# Fitting a minibinder to a Sphingomonas DUF3630 protein

The site posed a problem of mixed chemistry: acidic side chains and exposed loop backbone lay beside tryptophan, valine and leucine. How could a binder cover the greasy parts without leaving the polar ones short of partners?

The target was a DUF3630 domain-containing protein from Sphingomonas, possibly just one domain of it: MAAFGHIEDVQSSPQFGNSGPDGWAFTFWGSATCDEEVHRRLIESVAALSPDTDLLLPKWIAGEDCIEGSMIWKGARVWVWLETVLNLTSFWSEDRASIDSLRAATLHLARAV

The starting binder was a 67-residue helical protein: DRVRELLRELRELIAEAERFATTPRERYAAARYISRSFRRRRRGFSPEEKEELKGERRELYRDFLQR

Folding the sequences together gives this model.
């Protein structure tokens, strides 16, 4: 039984639906039993694969349903968007190669959980 | 009250989306679109109202996405 029911291909888009220049993103959607803690563990596990990731992921605030964080992956800034209502995590970066690499690493770890 | 009214509107939007979004990809896209619009409409609600709204919203999206 997988914690994540749907993992999107990398797509070109503005950062998390904002107005702005296009970058590259992919999204993990949790299964029915997946909660915020599972998403956080995945993000932390990916960041832990390298000592230089500089992960910043704020704590959840009651009443709020979105958390925006960031990390460094393969030398590029990657932004992280966690939505507790929709049960998803998205990664976005201007650097396509970093996003491709991050998706591969994240996908490998998501299959282990 | 305004929590109940917004939840009614959300149920209507999801019911409409169920008619057109028949693949998982389409359902995820619809949910993301609806949620973005809905997030803006709850600005100014009290923390208690937002928490009540959040619980009900989670259930509705979960049900929609599992079909």
């Amino acid at each position: 039984m997988a914690a994540f029911g749907h993992i999107e291909d990398v797509q070109s888009s503005p950062q998390f639906g904002n107005s702005g220049p296009d970058g590259w993103a992919f999204t993990f959607w949790g299964s029915a039993t997946c909660d915020e803690e599972v998403h956080r563990r995945l993000i932390e596990s990916v960041a832990a694969l390298s000592p230089d990731t500089d992960l910043l992921l704020p704590k959840w605030i009651a009443g709020e349903d979105c958390i925006e964080g960031s990390m460094i992956w393969k030398g590029a800034r990657v932004w992280v968007w966690l939505e507790t209502v929709l049960n998803l995590t998205s990664f976005w970066s201007e650097d396509r190669a970093s996003i491709d690499s991050l998706r591969a690493a994240t996908l490998h770890l998501a299959r282990a959980v | 009250d305004r929590v109940r009214e917004l939840l009614r509107e959300l149920r209507e939007l999801i019911a409409e989306a169920e008619r057109f979004a028949t693949t998982p990809r389409e359902r995820y896209a619809a949910a993301r679109y609806i949620s973005r619009s809905f997030r803006r409409r709850r600005r100014g609600f009290s923390p208690e109202e937002k928490e009540e709204l959040k619980g009900e919203r989670r259930e509705l999206y979960r049900d929609f996405l599992q079909r």

All structures and binding changes here were model predictions, not observations. Substitutions always refer to the binder, and each variant was built on and compared with the best design so far, the incumbent.

## Y28R/K54R

On the binder's second helix, Y28 lay against target H6 and W29. On its third, K54 contacted target W60, E64, T84 and V85. Following Y28R/K54R, the complex showed improved predicted binding, and this variant became the incumbent. R28 kept both contacts, adding a hydrogen bond to H6 and a salt bridge to target E8. R54 traded E64 for target G63. The new charge pair plausibly helped, though neither substitution was isolated.

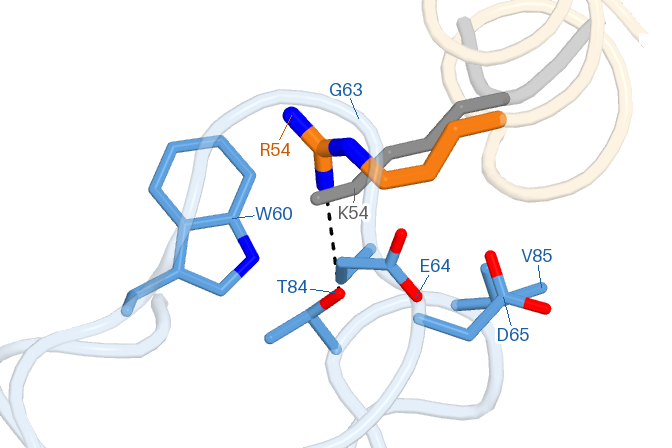
K54R near target W60, T84 and V85, with the old side chain gray, the new one orange and target residues blue. Dashes in these pictures mark polar contacts in a single prediction; only those that persist from model to model count as bonds in the text.

## R28I/K50Y

Binder R28 engaged target H6, E8 and W29, while K50 touched target G63 and paired with E64. The variant's predicted grip was far looser, and the model could not place it reliably. Removing positive charges facing an acidic surface may have been responsible.

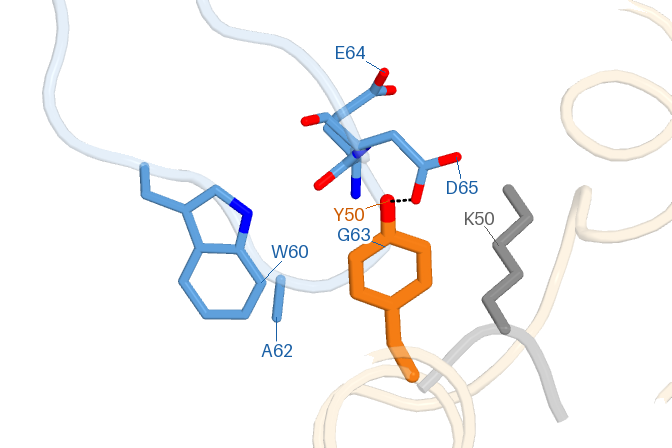
K50Y beside target A62, G63 and E64.

## R58K

Binder R58 hydrogen-bonded to the target's T84 backbone and rested against T84 and V85. According to the prediction, R58K made the binder no better or worse at holding on, so arginine stayed. Lysine retained only V85, suggesting that the hydrogen bond was dispensable.

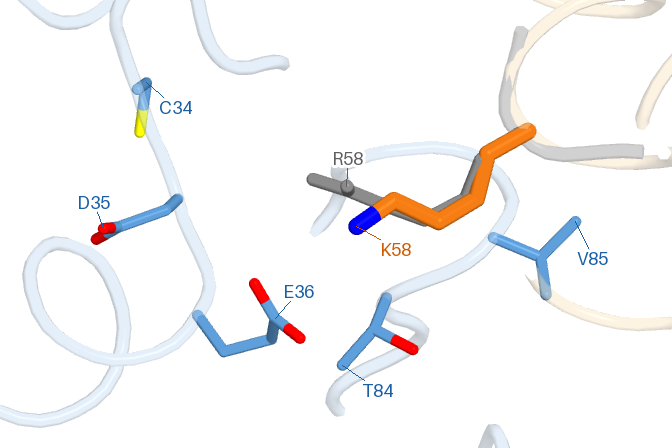
R58K beside target T84 and V85.

## Q66E

Binder Q66 merely grazed target A32. With Q66E introduced, the computed verdict was essentially no change, and the incumbent stood. Glutamate remained just as peripheral, probably too remote for its charge to matter.

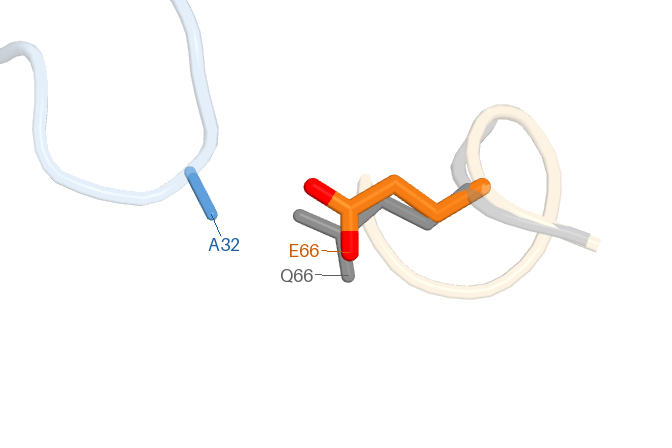
Q66E near target A32.

## Y61R

Binder Y61 covered target V85 and L86. With Y61R, the modelled complex seemed much more loosely bound. Arginine kept both contacts and hydrogen-bonded to the V85 backbone, but binder R42, R54 and R62 lost contacts. This hydrophobic patch apparently suited a broad ring better than a flexible, charged chain.

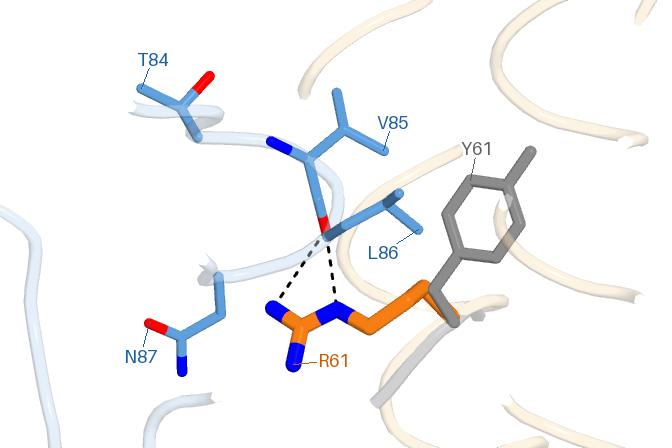
Y61R against target V85 and L86.

## R42H/Q66V

Binder R42 bonded to the target's G63 backbone and paired with E64 and D65; Q66 skimmed target A32. R42H/Q66V left predicted binding about unchanged and was not kept. Histidine hydrogen-bonded to D65, and valine found no steady partner. The salt bridges at 42 thus seemed optional.

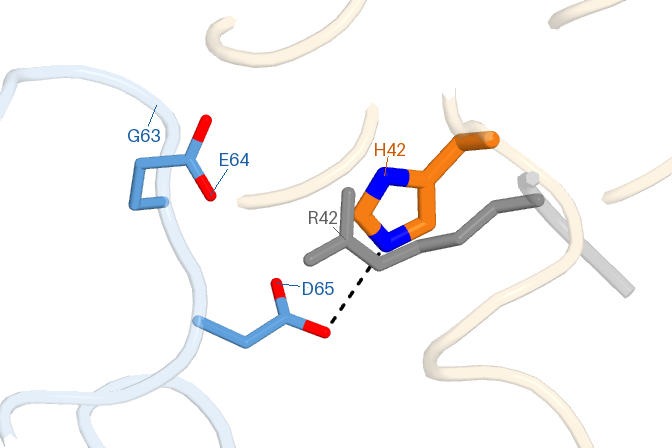
R42H beside target G63, E64 and D65.

## R28Y/R57I

Binder R28 met target H6, E8 and W29, while R57 paired with target D65 and leaned on V85. Following R28Y/R57I, predicted binding was severely impaired, with no trustworthy pose. Tyrosine at 28 had been compatible with the starting complex, so the damage probably involved isoleucine at 57, alone or in combination.

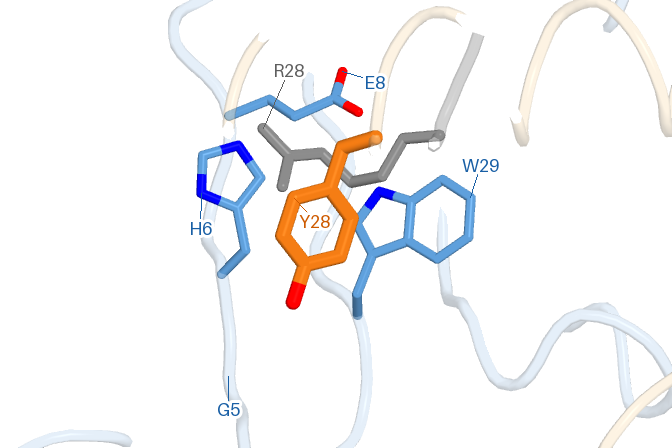
R28Y near target H6, E8 and W29.

## R28F/A31Q

Here the substitutions replaced R28, partner of target H6, E8 and W29, and A31, which brushed target L86. The predicted grip was far looser, again without a dependable pose. Phenylalanine could not supply arginine's polar bonds, and glutamine might have crowded L86, but their effects were not separated.

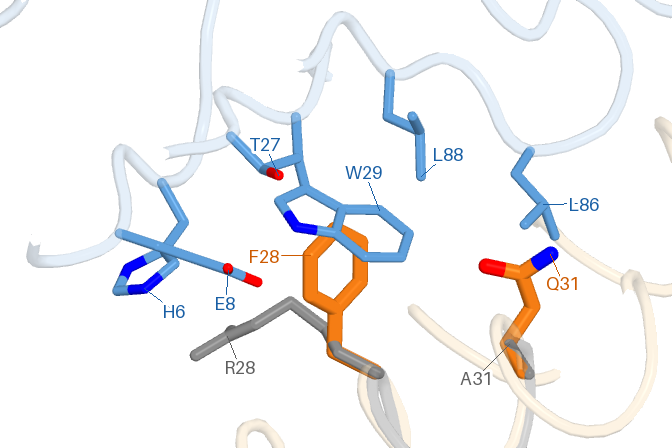
R28F/A31Q laid onto the earlier design's pose, near target H6, E8, W29 and L86.

## R54Q/R57G

Binder R54 contacted target W60, G63, T84 and V85; R57 engaged target D65 and V85. According to the prediction, this pair made the binder worse at holding the target. Glutamine gained a bond to the E64 backbone but lost W60, and glycine made no lasting contact. Lost charge, lost packing and glycine's poor helix propensity were all plausible causes.

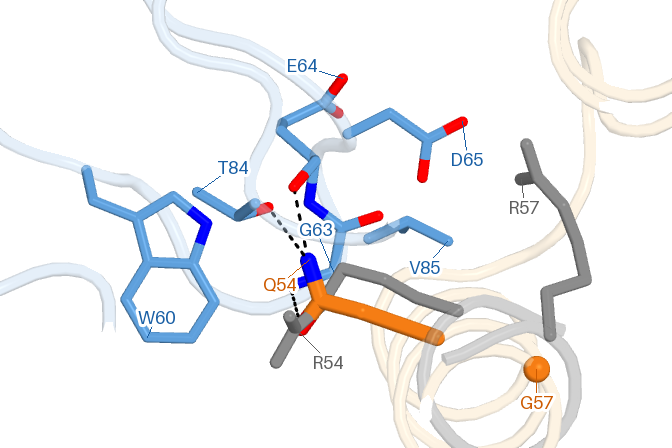
R54Q/R57G near target W60, D65, T84 and V85.

## R32F

Binder R32 paired with target E8, hydrogen-bonded to T27 and lay against W29. With R32F introduced, the computed verdict was impairment. The ring settled against target W81 and L88 instead, which apparently did not repay the lost interactions in this incumbent.

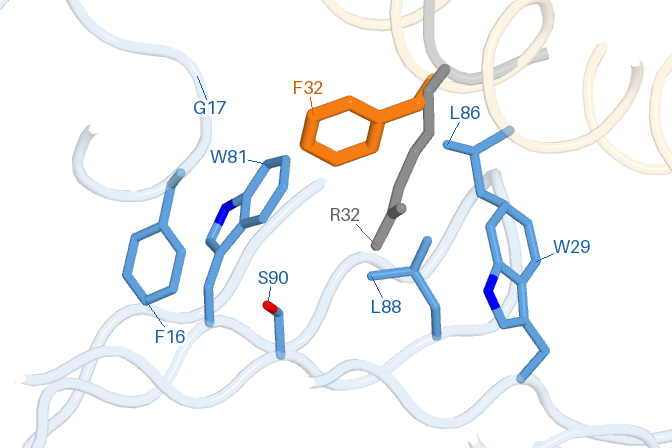
R32F among target W29, W81 and L88.

## P47V/Q66A

Binder P47, on the third helix, had no steady target contact, and Q66 only grazed target A32. With P47V/Q66A, the modelled complex seemed more tightly bound, and both substitutions were carried forward. Valine met target A62, binder E51 gained target W60, and the new alanine had no steady partner. A closer fit to that loop was the likelier explanation, although neither change was tested alone.

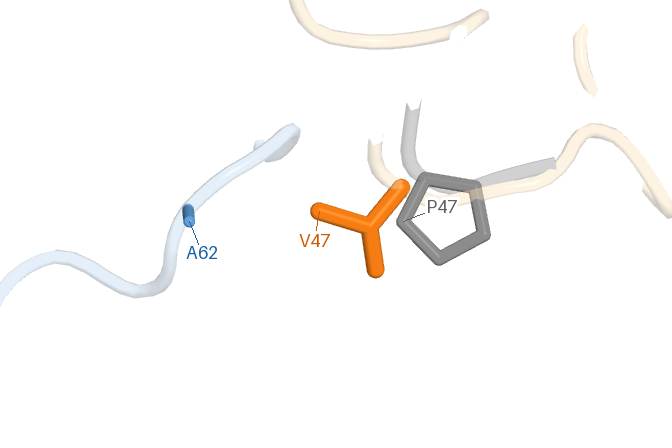
P47V beside target A62.

## R32L/R39V

Binder R32 now engaged target E8, T27, W29 and S90, while R39 lay against target W81. R32L/R39V greatly weakened predicted binding. Leucine scarcely reached target L86 and L88, valine had no stable contact, and the recent gains at binder V47 and E51 vanished. Shortening both arginines may have unseated the binder.

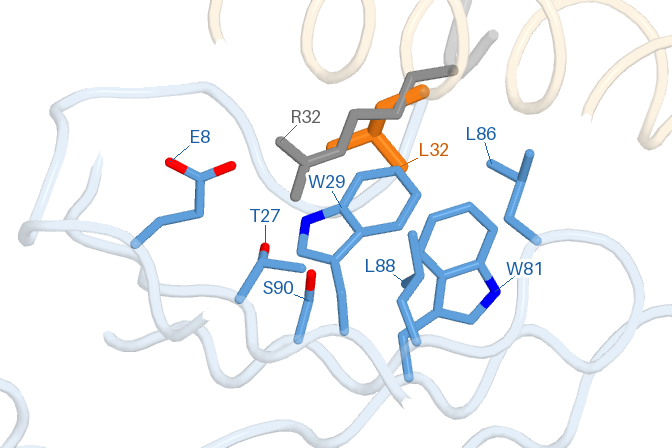
R32L near target E8, T27, L86 and L88.

## R32N/R39L

The same arginines, facing target E8 and W81 respectively, became asparagine and leucine. Following R32N/R39L, the complex showed sharply impaired predicted binding. Asparagine only brushed target L86 and L88, although leucine contacted target D65, C66 and W81. Extra packing seemingly could not replace the arginines' charge and reach.

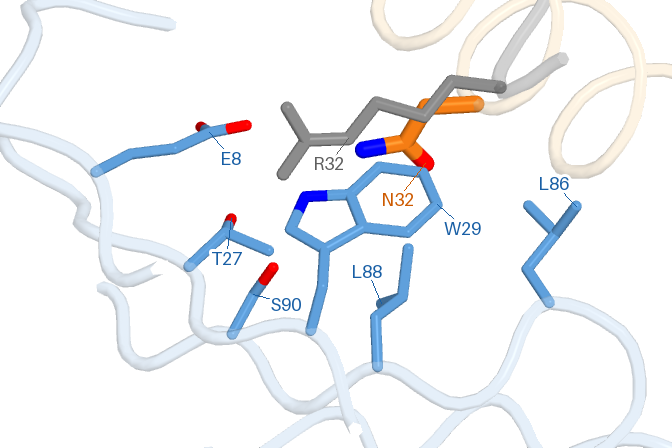
R32N near target E8, T27, L86 and L88.

## R28E/Y61L

Binder R28 bridged to target E8 beside H6 and W29, and Y61 spanned target V85 and L86. This variant's predicted grip was looser than before. Glutamate kept W29 but put negative charge near E8, while leucine reached only L86. Repulsion and reduced coverage could both have contributed, despite new target contacts from binder R25 and R62.

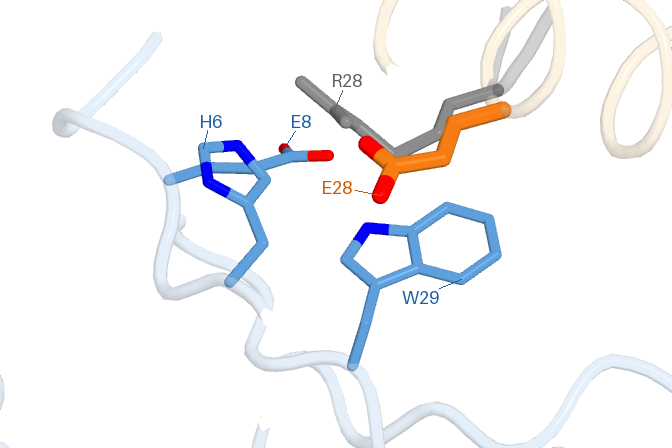
R28E beside target H6, E8 and W29.

## S35Y

Binder S35, on the second helix, hydrogen-bonded to target E83 and touched L86. According to the prediction, S35Y made the binder better at holding the target, and it became the incumbent. Tyrosine hydrogen-bonded to both target D65 and E83 and rested against those residues, V85 and L86. It probably suited this mixed patch by offering a ring to the nonpolar surface and a hydroxyl to the acids.

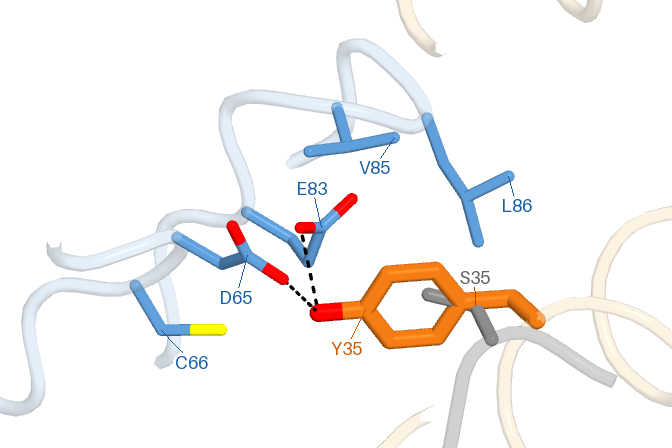
S35Y among target D65, E83, V85 and L86.

## R32A

Beside the new tyrosine, binder R32 still engaged target E8, T27 and W29. With R32A introduced, the computed verdict was roughly no change, and arginine stayed. Alanine only skimmed target L86. The arginine's contacts were evidently expendable here, perhaps because Y35 now anchored the helix.

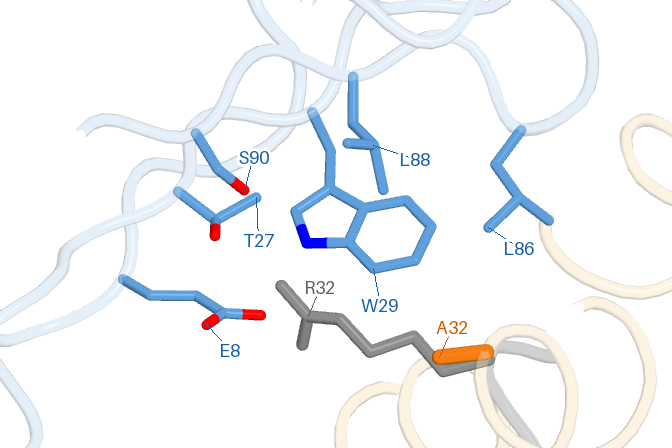
R32A near target E8, T27 and L86.

## E51R/Y61A

Binder E51 lay along target W60, A62 and G63, bonding to the G63 backbone; Y61 covered target V85 and L86. With E51R/Y61A, the modelled complex seemed far more loosely bound. Both replacements made only glancing contact, and binder Y35 lost its hydrogen bonds. Uncovering V85 and L86 was a likely cause, though arginine at 51 may have shared the blame.

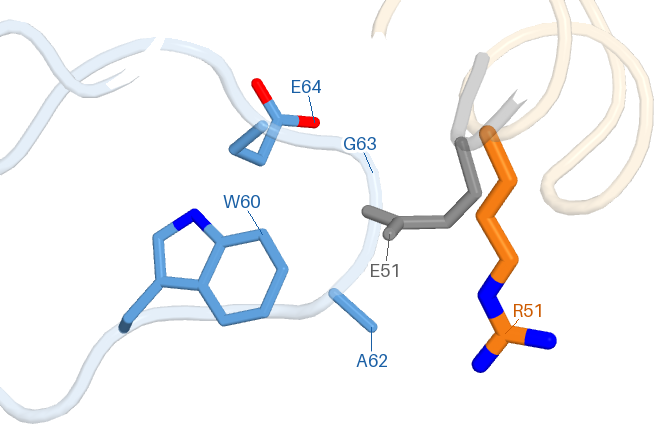
E51R beside target W60, A62 and G63.

## R32Y

Binder R32, still partnered with target E8, T27 and W29, became tyrosine. R32Y left predicted binding essentially unchanged and was not adopted. The ring met target F16 instead. Its contrast with R32F could have reflected either the hydroxyl or the changed incumbent.

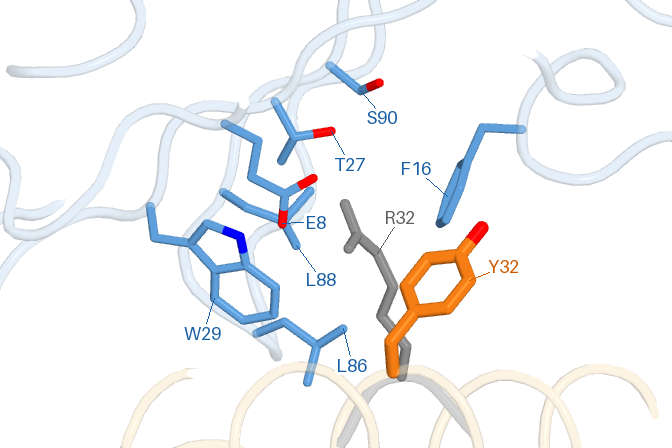
R32Y near target E8, F16 and W29.

## What the target asked of a binder

The best design carried Y28R/S35Y/P47V/K54R/Q66A, with a confidently modelled interface and predicted binding far better than at the start: DRVRELLRELRELIAEAERFATTPRERRAAARYIYRSFRRRRRGFSVEEKEELRGERRELYRDFLAR

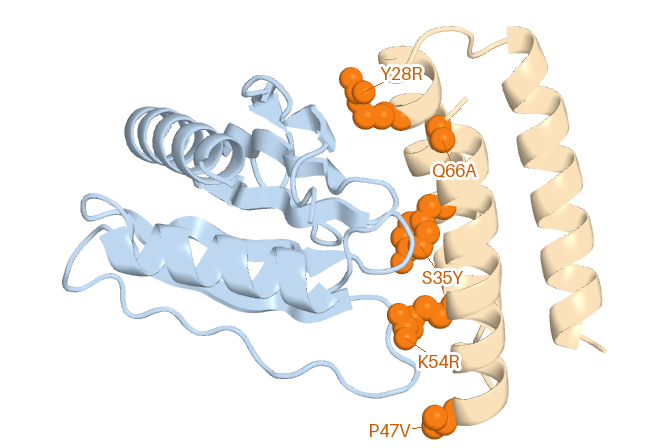
The final complex, with the target pale blue, the binder pale orange and side chains that differ from the start as orange spheres.

The predictions favored tyrosines at binder positions 35 and 61 over the target's V85 and L86, with Y35 also bonding to target D65 and E83. Around these, they favored long, basic side chains: R28 by target H6 and W29, R54 against W60 and T84, and R57 paired with D65. Binder V47 and E51 fitted the target loop around A62. Support for all but the tyrosines came from paired substitutions, so individual credit remained uncertain.

Binder positions 42, 58 and 66 tolerated the replacements tried, and 32 accepted alanine or tyrosine once Y35 was present. The predictions argued against shrinking or charging binder Y61, putting an acid beside target E8, or stripping arginines in pairs, as at 32 and 39 or at 54 and 57.